# Swap by swap: a minibinder for a DUF4263 protein

The target is a DUF4263 domain-containing protein from Cognatishimia.

Target sequence: MSVADDIAPLPLTQIEDAQISAQDTVTWLGFRVFDIAVFTPNGARYDPTEPAAIELKYARRFSKKSLTTATMEEFDRLEGTQTDHPQIARKLQTCFADVGPGDRFLAIGSARDRVSLFRNNRQTCRLTHPNIRARFLDIWLSLDSRFPAVSRRLRGL

The starting design is a helical minibinder of 64 residues: MSEADRERRAKLRRVFARLDEQRYLDDDDEPQIAFLAGQHGLTEEEGEIFLERVRAYRRRRAAR

A model of the two together, with the target as the first chain:
């Protein structure tokens, strides 16, 4: 396990007894976009007042600019314009890198005001911001998400 | 033509121009282009129309 090719372990230790709660695939026009898995304590259904993590396995290319722009557009769409969005945008400036098929993204919301972001199991960011866990995970888990049928399934609804 | 039809066509033109400016229409495969179009808020119906326009554009480029 000690050779240079080892992949970093999935860093779910921030969530006690993290287990997969649900998984699905997001498609668009019949094309795969990404696979998504939700992890929660003991595999319980997602509860926005509890720790949770989301892992994406990409099937398409995303530039870091596209990921950053899309993230802030989702905050605006889901919450409306908020005065703290510029602060969130600044905290996100270095969090994303280009990704392509097979790359993985992990967001771990271990506390209400904290989300840790990972690319291919290596940490890229730690966001500390009011209520950021629920707000960030809502990008995928809100019933108003861009793929609401998937979000309902991921939540057991 | 209805107001909804005019709005839809304007939306499709904006998305096409945006992706063309970023060079996505020249080099990316259709699944990637479809995904990018969806990120701009196209419905599935609009996305199908958009892809046909992309295909027509690419045929014209290939014929040059």
């Amino acid at each position: 396990m000690s050779v240079a090719d080892d992949i970093a372990p999935l860093p779910l230790t921030q969530i006690e007894d993290a287990q997969i709660s649900a998984q699905d695939t997001v498609t668009w026009l019949g094309f795969r976009v990404f696979d998504i898995a939700v992890f929660t304590p003991n595999g319980a259904r997602y509860d926005p007042t509890e720790p949770a993590a989301i892992e994406l396995k990409y099937a398409r290319r995303f530039s870091k600019k596209s990921l950053t722009t899309a993230t802030m557009e989702e905050f605006d769409r889901l919450e409306g314009t908020q005065t703290d969005h510029p602060q969130i945008a600044r905290k996100l400036q270095t969090c994303f890198a280009d990704v392509g098929p097979g790359d993985r993204f992990l967001a771990i919301g271990s506390a209400r005001d904290r989300v840790s972001l990972f690319r291919n199991n290596r940490q890229t960011c730690r966001l500390t911001h009011p209520n950021i866990r629920a707000r960030f995970l809502d990008i995928w888990l809100s019933l108003d998400s861009r793929f609401p049928a998937v979000s309902r399934r991921l939540r057991g609804l | 033509m209805s107001e909804a039809d005019r709005e839809r066509r304007a939306k499709l033109r904006r998305v096409f121009a945006r992706l063309d400016e970023q060079r996505y229409l020249d080099d990316d495969d259709e699944p990637q282009i479809a995904f990018l179009a969806g990120q701009h808020g196209l419905t599935e119906e609009e996305g199908e129309i958009f892809l046909e326009r992309v295909r027509a554009y690419r045929r014209r480029r290939a014929a040059r």

The site on the target includes a hydrophobic patch of strand and loop residues, among them Val26, Trp28, Leu29, Phe31, Val33, Phe34 and Phe62. Loops also supply the positively charged Arg60, Arg61 and Arg146, while a helical stretch presents Ser66, Thr69, Ala70, Glu73 and Glu74.

Each mutant is made from, and compared with, the best design so far, called the parent. All structures and binding changes are computed predictions, unconfirmed by measurement.

## Gln32→Arg

Q: Gln32→Arg: keep or toss, binding-wise?

A: Either. Predicted binding is about the same, so the parent stays. Gln32, in the binder's second helix, rests against target Arg61 and hydrogen-bonds to its backbone. Arginine preserves both contacts and reaches target Phe62, while binder Asp27 gains a salt bridge to Arg61. However, the swap also puts a positive charge beside Arg61, which may offset the gains.

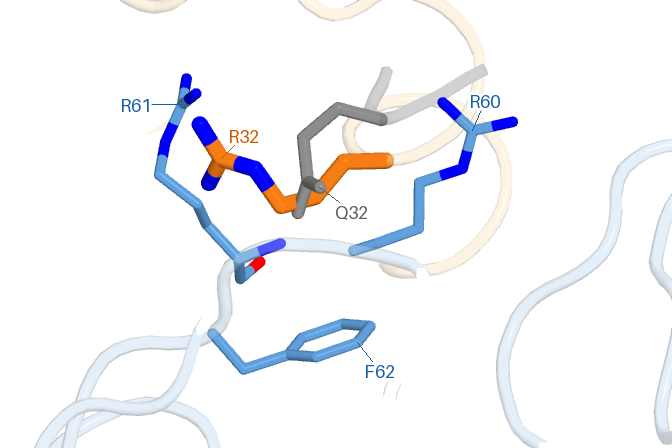
Gln32→Arg, with the old side chain gray, the new one orange, and target Arg60, Arg61 and Phe62 blue. Throughout, dashed lines are the polar contacts of just the one model drawn; some don't hold up in repeat predictions, and the text doesn't count them.

## Gln39→Tyr

Q: Does Gln39→Tyr favour or disfavour binding?

A: It is predicted to disfavour binding. Gln39, further along the second helix, makes a backbone hydrogen bond to target Arg146. The mutant cannot be placed reliably on the target, so its contacts are unknown. An aromatic ring may be too bulky here.

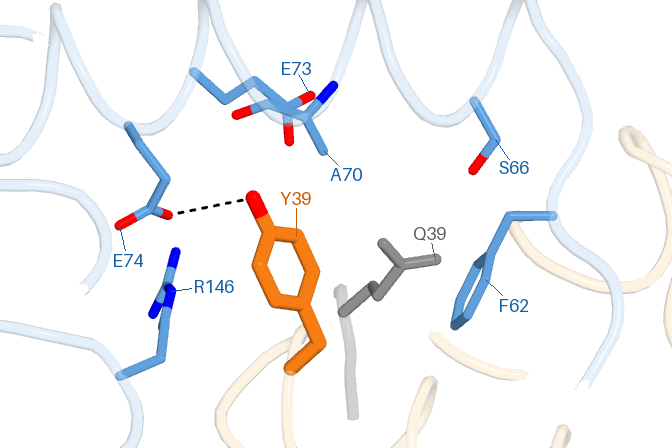
Gln39→Tyr among target Phe62, Ser66, Ala70, Glu73, Glu74 and Arg146.

## Gly38→Ile

Q: Is the effect of Gly38→Ile on affinity positive, negative, or null?

A: Negative, by prediction. The backbone of Gly38, also in the second helix, hydrogen-bonds to target Arg146. With isoleucine, no dependable binding arrangement emerges. Glycine lets a helix approach a surface closely, and a branched side chain could prevent that.

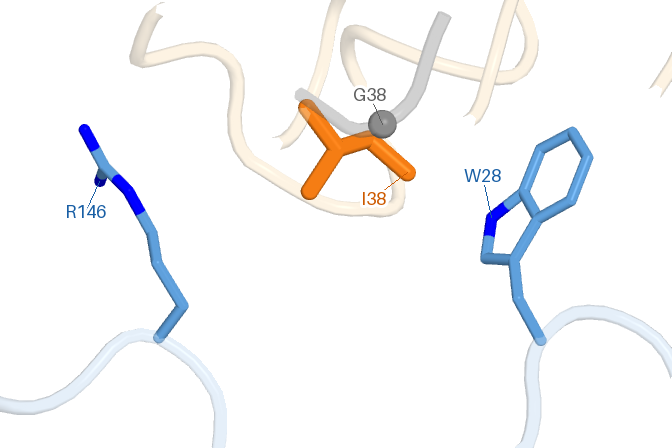
Gly38→Ile beside target Trp28 and Arg146.

## Ala34→Thr

Q: Does Ala34→Thr undermine what the parent already does well?

A: Yes, predicted binding falls sharply. In the second helix, Ala34 lies against target Phe31 and makes a backbone hydrogen bond to target Trp28. The mutant's placement is uncertain, but threonine is larger, more polar and less comfortable in a helix, any of which might matter.

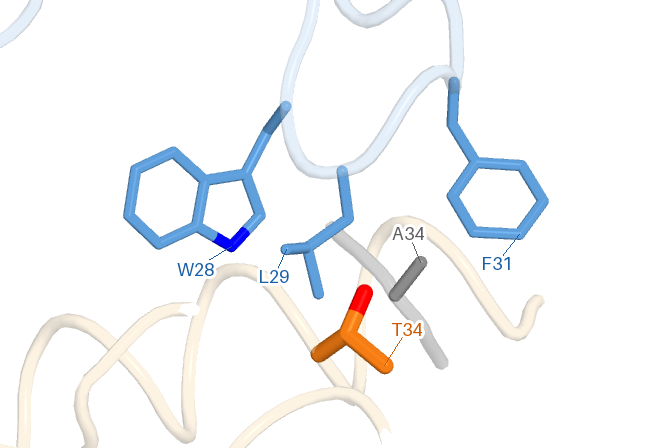
Ala34→Thr with target Trp28, Leu29 and Phe31.

## Gln32→Glu

Q: Is Gln32→Glu harmful or helpful?

A: Harmful to predicted binding, apparently. Since binder Gln32 touches target Arg61, a negative charge looks attractive. Yet the mutant yields no trustworthy complex, leaving the loss unexplained. A nearby opposite charge does not guarantee a gain.

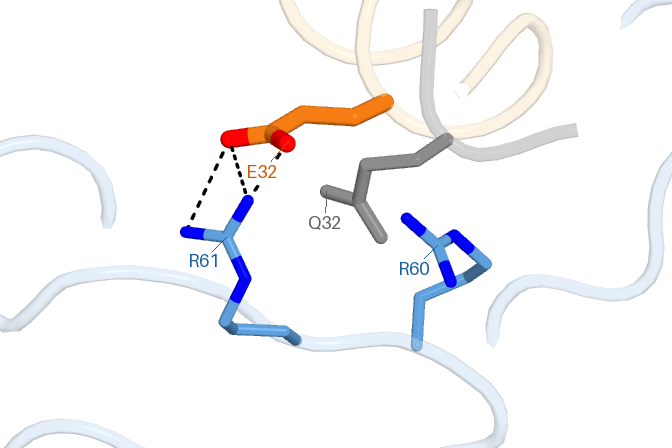
Gln32→Glu near target Arg60 and Arg61.

## Arg58→Lys

Q: Arg58→Lys: keep or toss?

A: Keep; predicted binding improves, and this mutant becomes the parent. Neither residue at this third-helix position makes lasting contact with the target. Elsewhere, binder Asp27 and Asp29 gain salt bridges to target Arg61, and binder Leu42 meets target Trp28, though binder Pro31 loses touch with target Arg60. The benefit seems indirect, and the contacts do not reveal how lysine causes it.

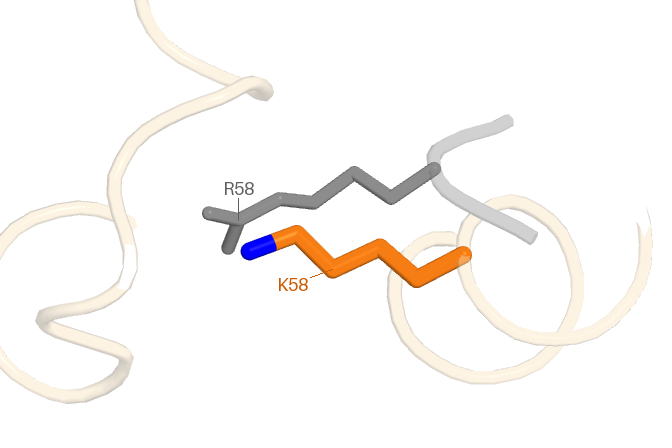
Arg58→Lys, with no target residue near enough to draw.

## Gly47→Thr

Q: Does Gly47→Thr favour or disfavour binding?

A: It strongly disfavours predicted binding. Gly47, in the third helix, only grazes target Trp28 and Leu29, and the mutant finds no convincing fit. A light contact need not mean spare room: threonine may wedge the surfaces apart or disturb the binder's own packing.

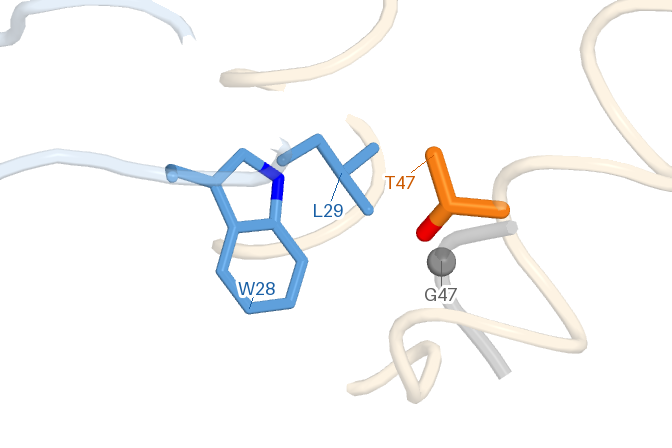
Gly47→Thr beside target Trp28 and Leu29.

## Leu42→Ile

Q: Is the effect of Leu42→Ile on affinity positive, negative, or null?

A: The computed effect is negative. Leu42, in the loop after the second helix, leans on target Trp28, whereas isoleucine hardly reaches it. Target Leu29 also trades packing with binder Glu48 for a backbone hydrogen bond with binder Glu44. Leucine and isoleucine are isomers, so side-chain shape probably makes the difference.

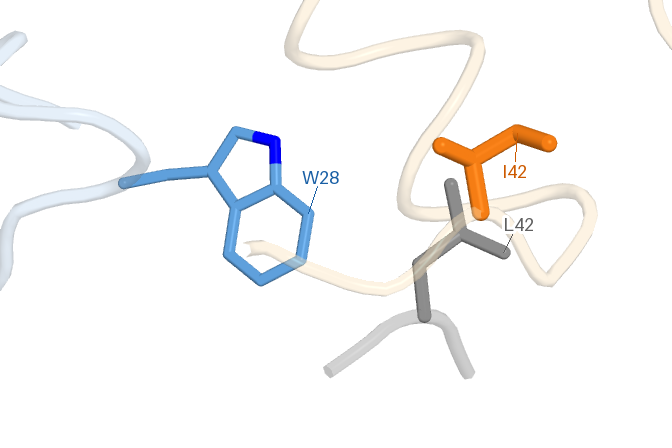
Leu42→Ile next to target Trp28.

## Gly38→Val

Q: Does Gly38→Val undermine the parent's strengths?

A: Yes, modelled binding suffers badly. In this parent, Gly38 just brushes target Trp28. Valine, like isoleucine before it, leaves the binder's position unresolved. Both branch near the backbone, suggesting that this spot cannot accommodate such bulk.

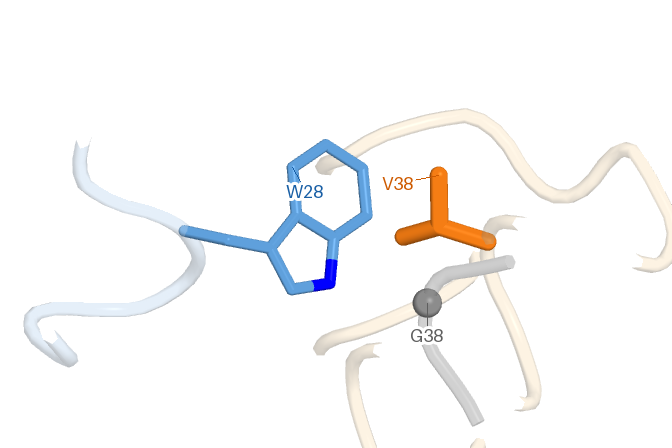
Gly38→Val next to target Trp28.

## Pro31→Met

Q: Is Pro31→Met harmful or helpful?

A: Very harmful, according to the prediction. Pro31 sits early in the second helix, against target Phe31. Methionine is hydrophobic too, but gives no reliable complex. Its flexible chain may be a poor substitute for a compact ring that restrains the backbone.

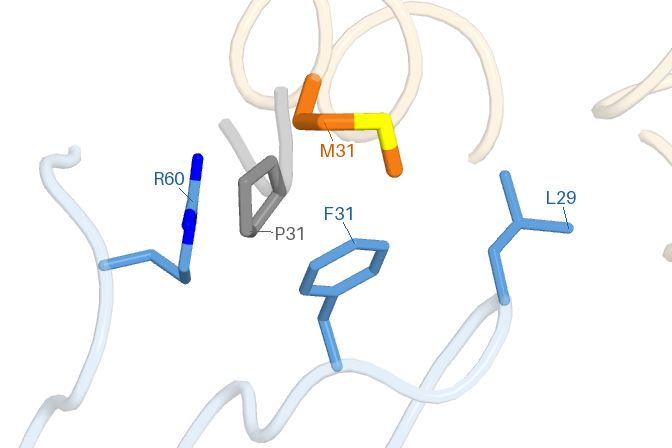
Pro31→Met with target Leu29, Phe31 and Arg60.

## Pro31→Leu

Q: Pro31→Leu: keep or toss, binding-wise?

A: Toss; predicted binding worsens, though less than with methionine. The structure is too uncertain to say whether leucine inherits the contact with target Phe31. Together, the two swaps suggest that proline supplies a shape or rigidity that hydrophobicity cannot replace.

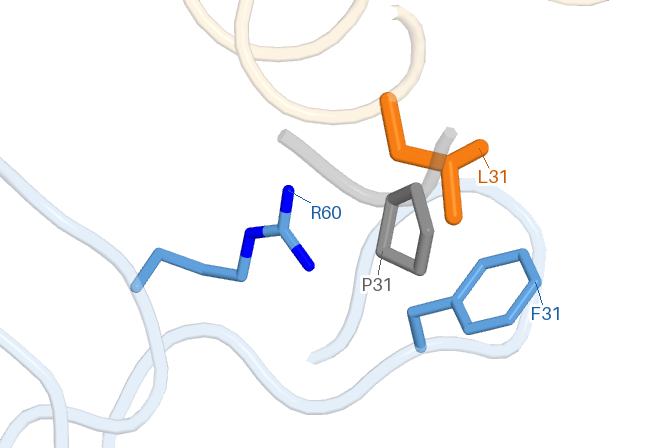
Pro31→Leu with target Phe31 and Arg60.

## Gln32→Ala

Q: Does Gln32→Ala favour or disfavour binding?

A: It strongly favours predicted binding, and joins Arg58→Lys in the parent. Alanine gives up glutamine's contacts with target Arg61 and settles against target Phe62. The binder shifts, bringing its Gln22 onto target Thr69 and its Tyr24 onto target Ser66 and Thr69. Binder Asp27 and Asp29 lose their salt bridges to Arg61, and binder Ala34 leaves target Phe31.

With arginine making little difference and glutamate hurting, a plausible reading is that a small, nonpolar side chain permits a better seating than the long, polar ones do.

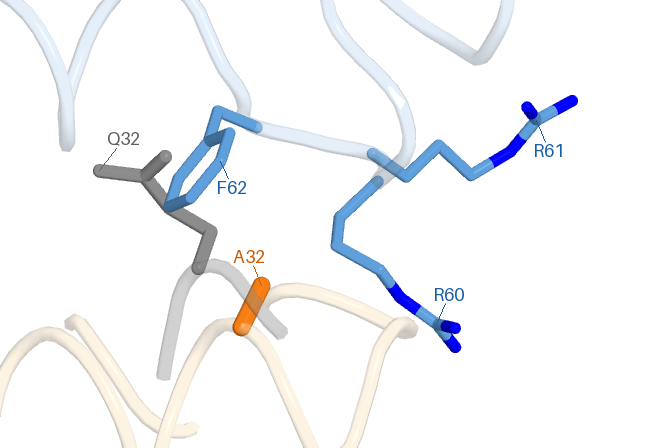
Gln32→Ala near target Arg60, Arg61 and Phe62, with the old binder laid onto the new pose.

## Phe35→Leu

Q: Is the effect of Phe35→Leu on affinity positive, negative, or null?

A: Strongly negative, as computed. From the second helix, Phe35 contacts target Val26, Trp28, Val33, Phe34, Phe62 and Phe147. The leucine mutant has no well-defined placement. Its smaller, nonaromatic side chain probably underfills this ring-lined pocket.

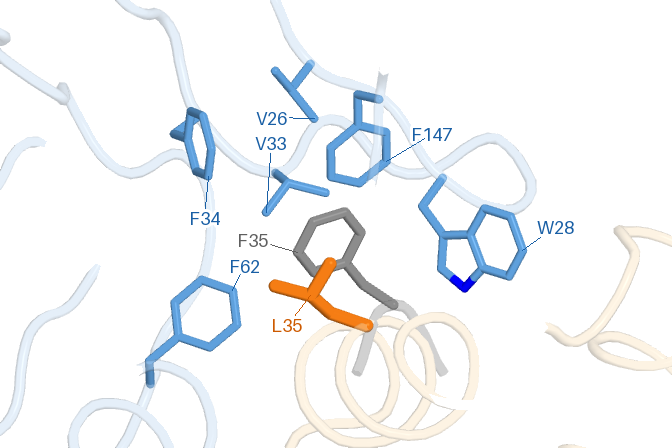
Phe35→Leu among target Val26, Trp28, Val33, Phe34, Phe62 and Phe147.

## Gln22→Leu

Q: Does Gln22→Leu undermine what the parent does well?

A: No, it builds on it, with a large predicted gain, and is carried forward. Both residues at this first-helix position touch target Thr69, but leucine may suit threonine's methyl group better than a polar amide does. Meanwhile, binder Phe35 gains packing and a backbone hydrogen bond with target Arg146, and binder Gln39 exchanges its bond to Arg146 for one to the backbone of target Ala70. These adjustments could also contribute.

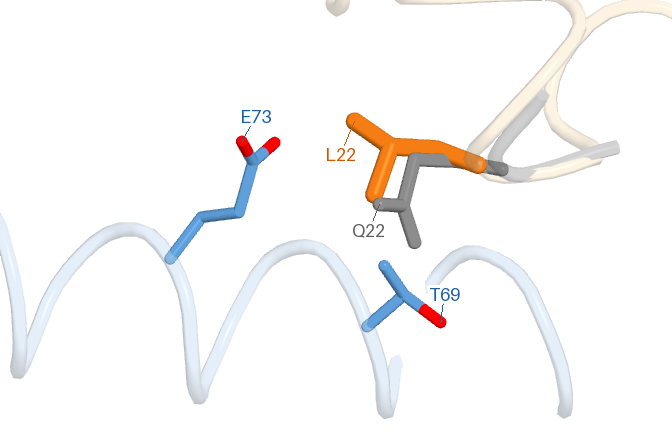
Gln22→Leu beside target Thr69 and Glu73.

## Asp29→Glu

Q: Is Asp29→Glu harmful or helpful?

A: Apparently very harmful to predicted binding. Asp29, in the loop before the second helix, nestles against target Arg60 and Arg61, forming a salt bridge with the former and a hydrogen bond to the latter's backbone. Glutamate keeps only the hydrogen bond. Binder Tyr24 also loses its hold on target Glu73, which pairs with binder Arg18 instead. The charge is unchanged, so the extra length likely upsets the loop's fit.

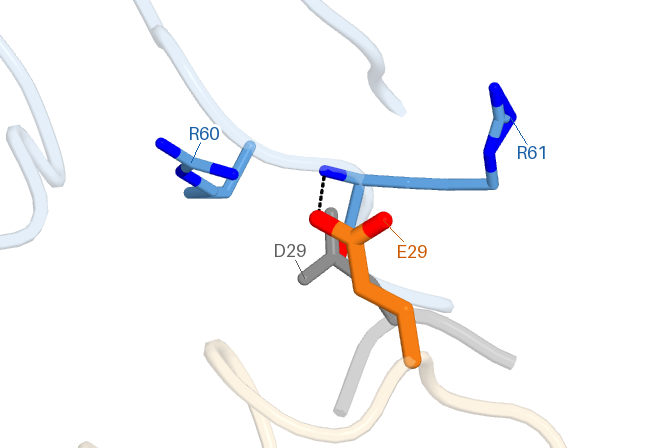
Asp29→Glu with target Arg60 and Arg61.

## Gln39→Ala

Q: Gln39→Ala: keep or toss?

A: Either. Predicted binding is essentially unaffected, so the parent retains glutamine. Binder Gln39 now hydrogen-bonds to target Glu74 and the backbone of target Ala70, and touches target Arg146. Alanine keeps only the Arg146 contact. Those bonds seem to add little, perhaps because water can replace them. Trimming is tolerated here, whereas the bulkier tyrosine fared worse in the starting design.

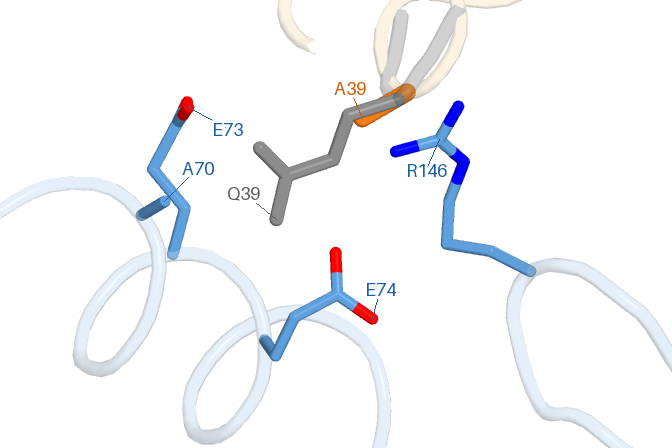
Gln39→Ala with target Ala70, Glu73, Glu74 and Arg146.

## The final design

The best design is Gln22→Leu + Gln32→Ala + Arg58→Lys. It is predicted to bind far better than the start, and its interface is modelled with confidence.

Final sequence: MSEADRERRAKLRRVFARLDELRYLDDDDEPAIAFLAGQHGLTEEEGEIFLERVRAYKRRRAAR

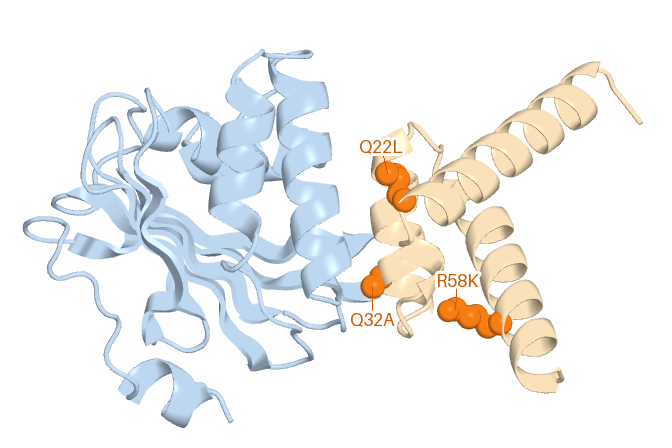
The final complex, with the target pale blue, the binder pale orange, and side chains that differ from the start as orange spheres.

## What this target wants

The predictions favour a binder whose second helix carries an aromatic anchor, Phe35, with compact neighbours: Pro31, Ala32, Ala34 and Gly38. On the binder's flanks, they favour hydrophobic Leu22 against target Thr69, Leu42 against target Trp28, and short, acidic Asp29 beside target Arg60 and Arg61. Binder Tyr24 also engages the target helix, though no swap tests it. Lysine is preferred to arginine at binder position 58, away from the interface, and position 39 accepts glutamine or alanine.

In the binder, the predictions argue against branched side chains at 34, 38 and 47, tyrosine at 39, glutamate at 32, and methionine or leucine at 31. They also warn against trusting conservative swaps: Asp29→Glu, Phe35→Leu and Leu42→Ile each preserve charge or hydrophobicity, yet each weakens predicted binding.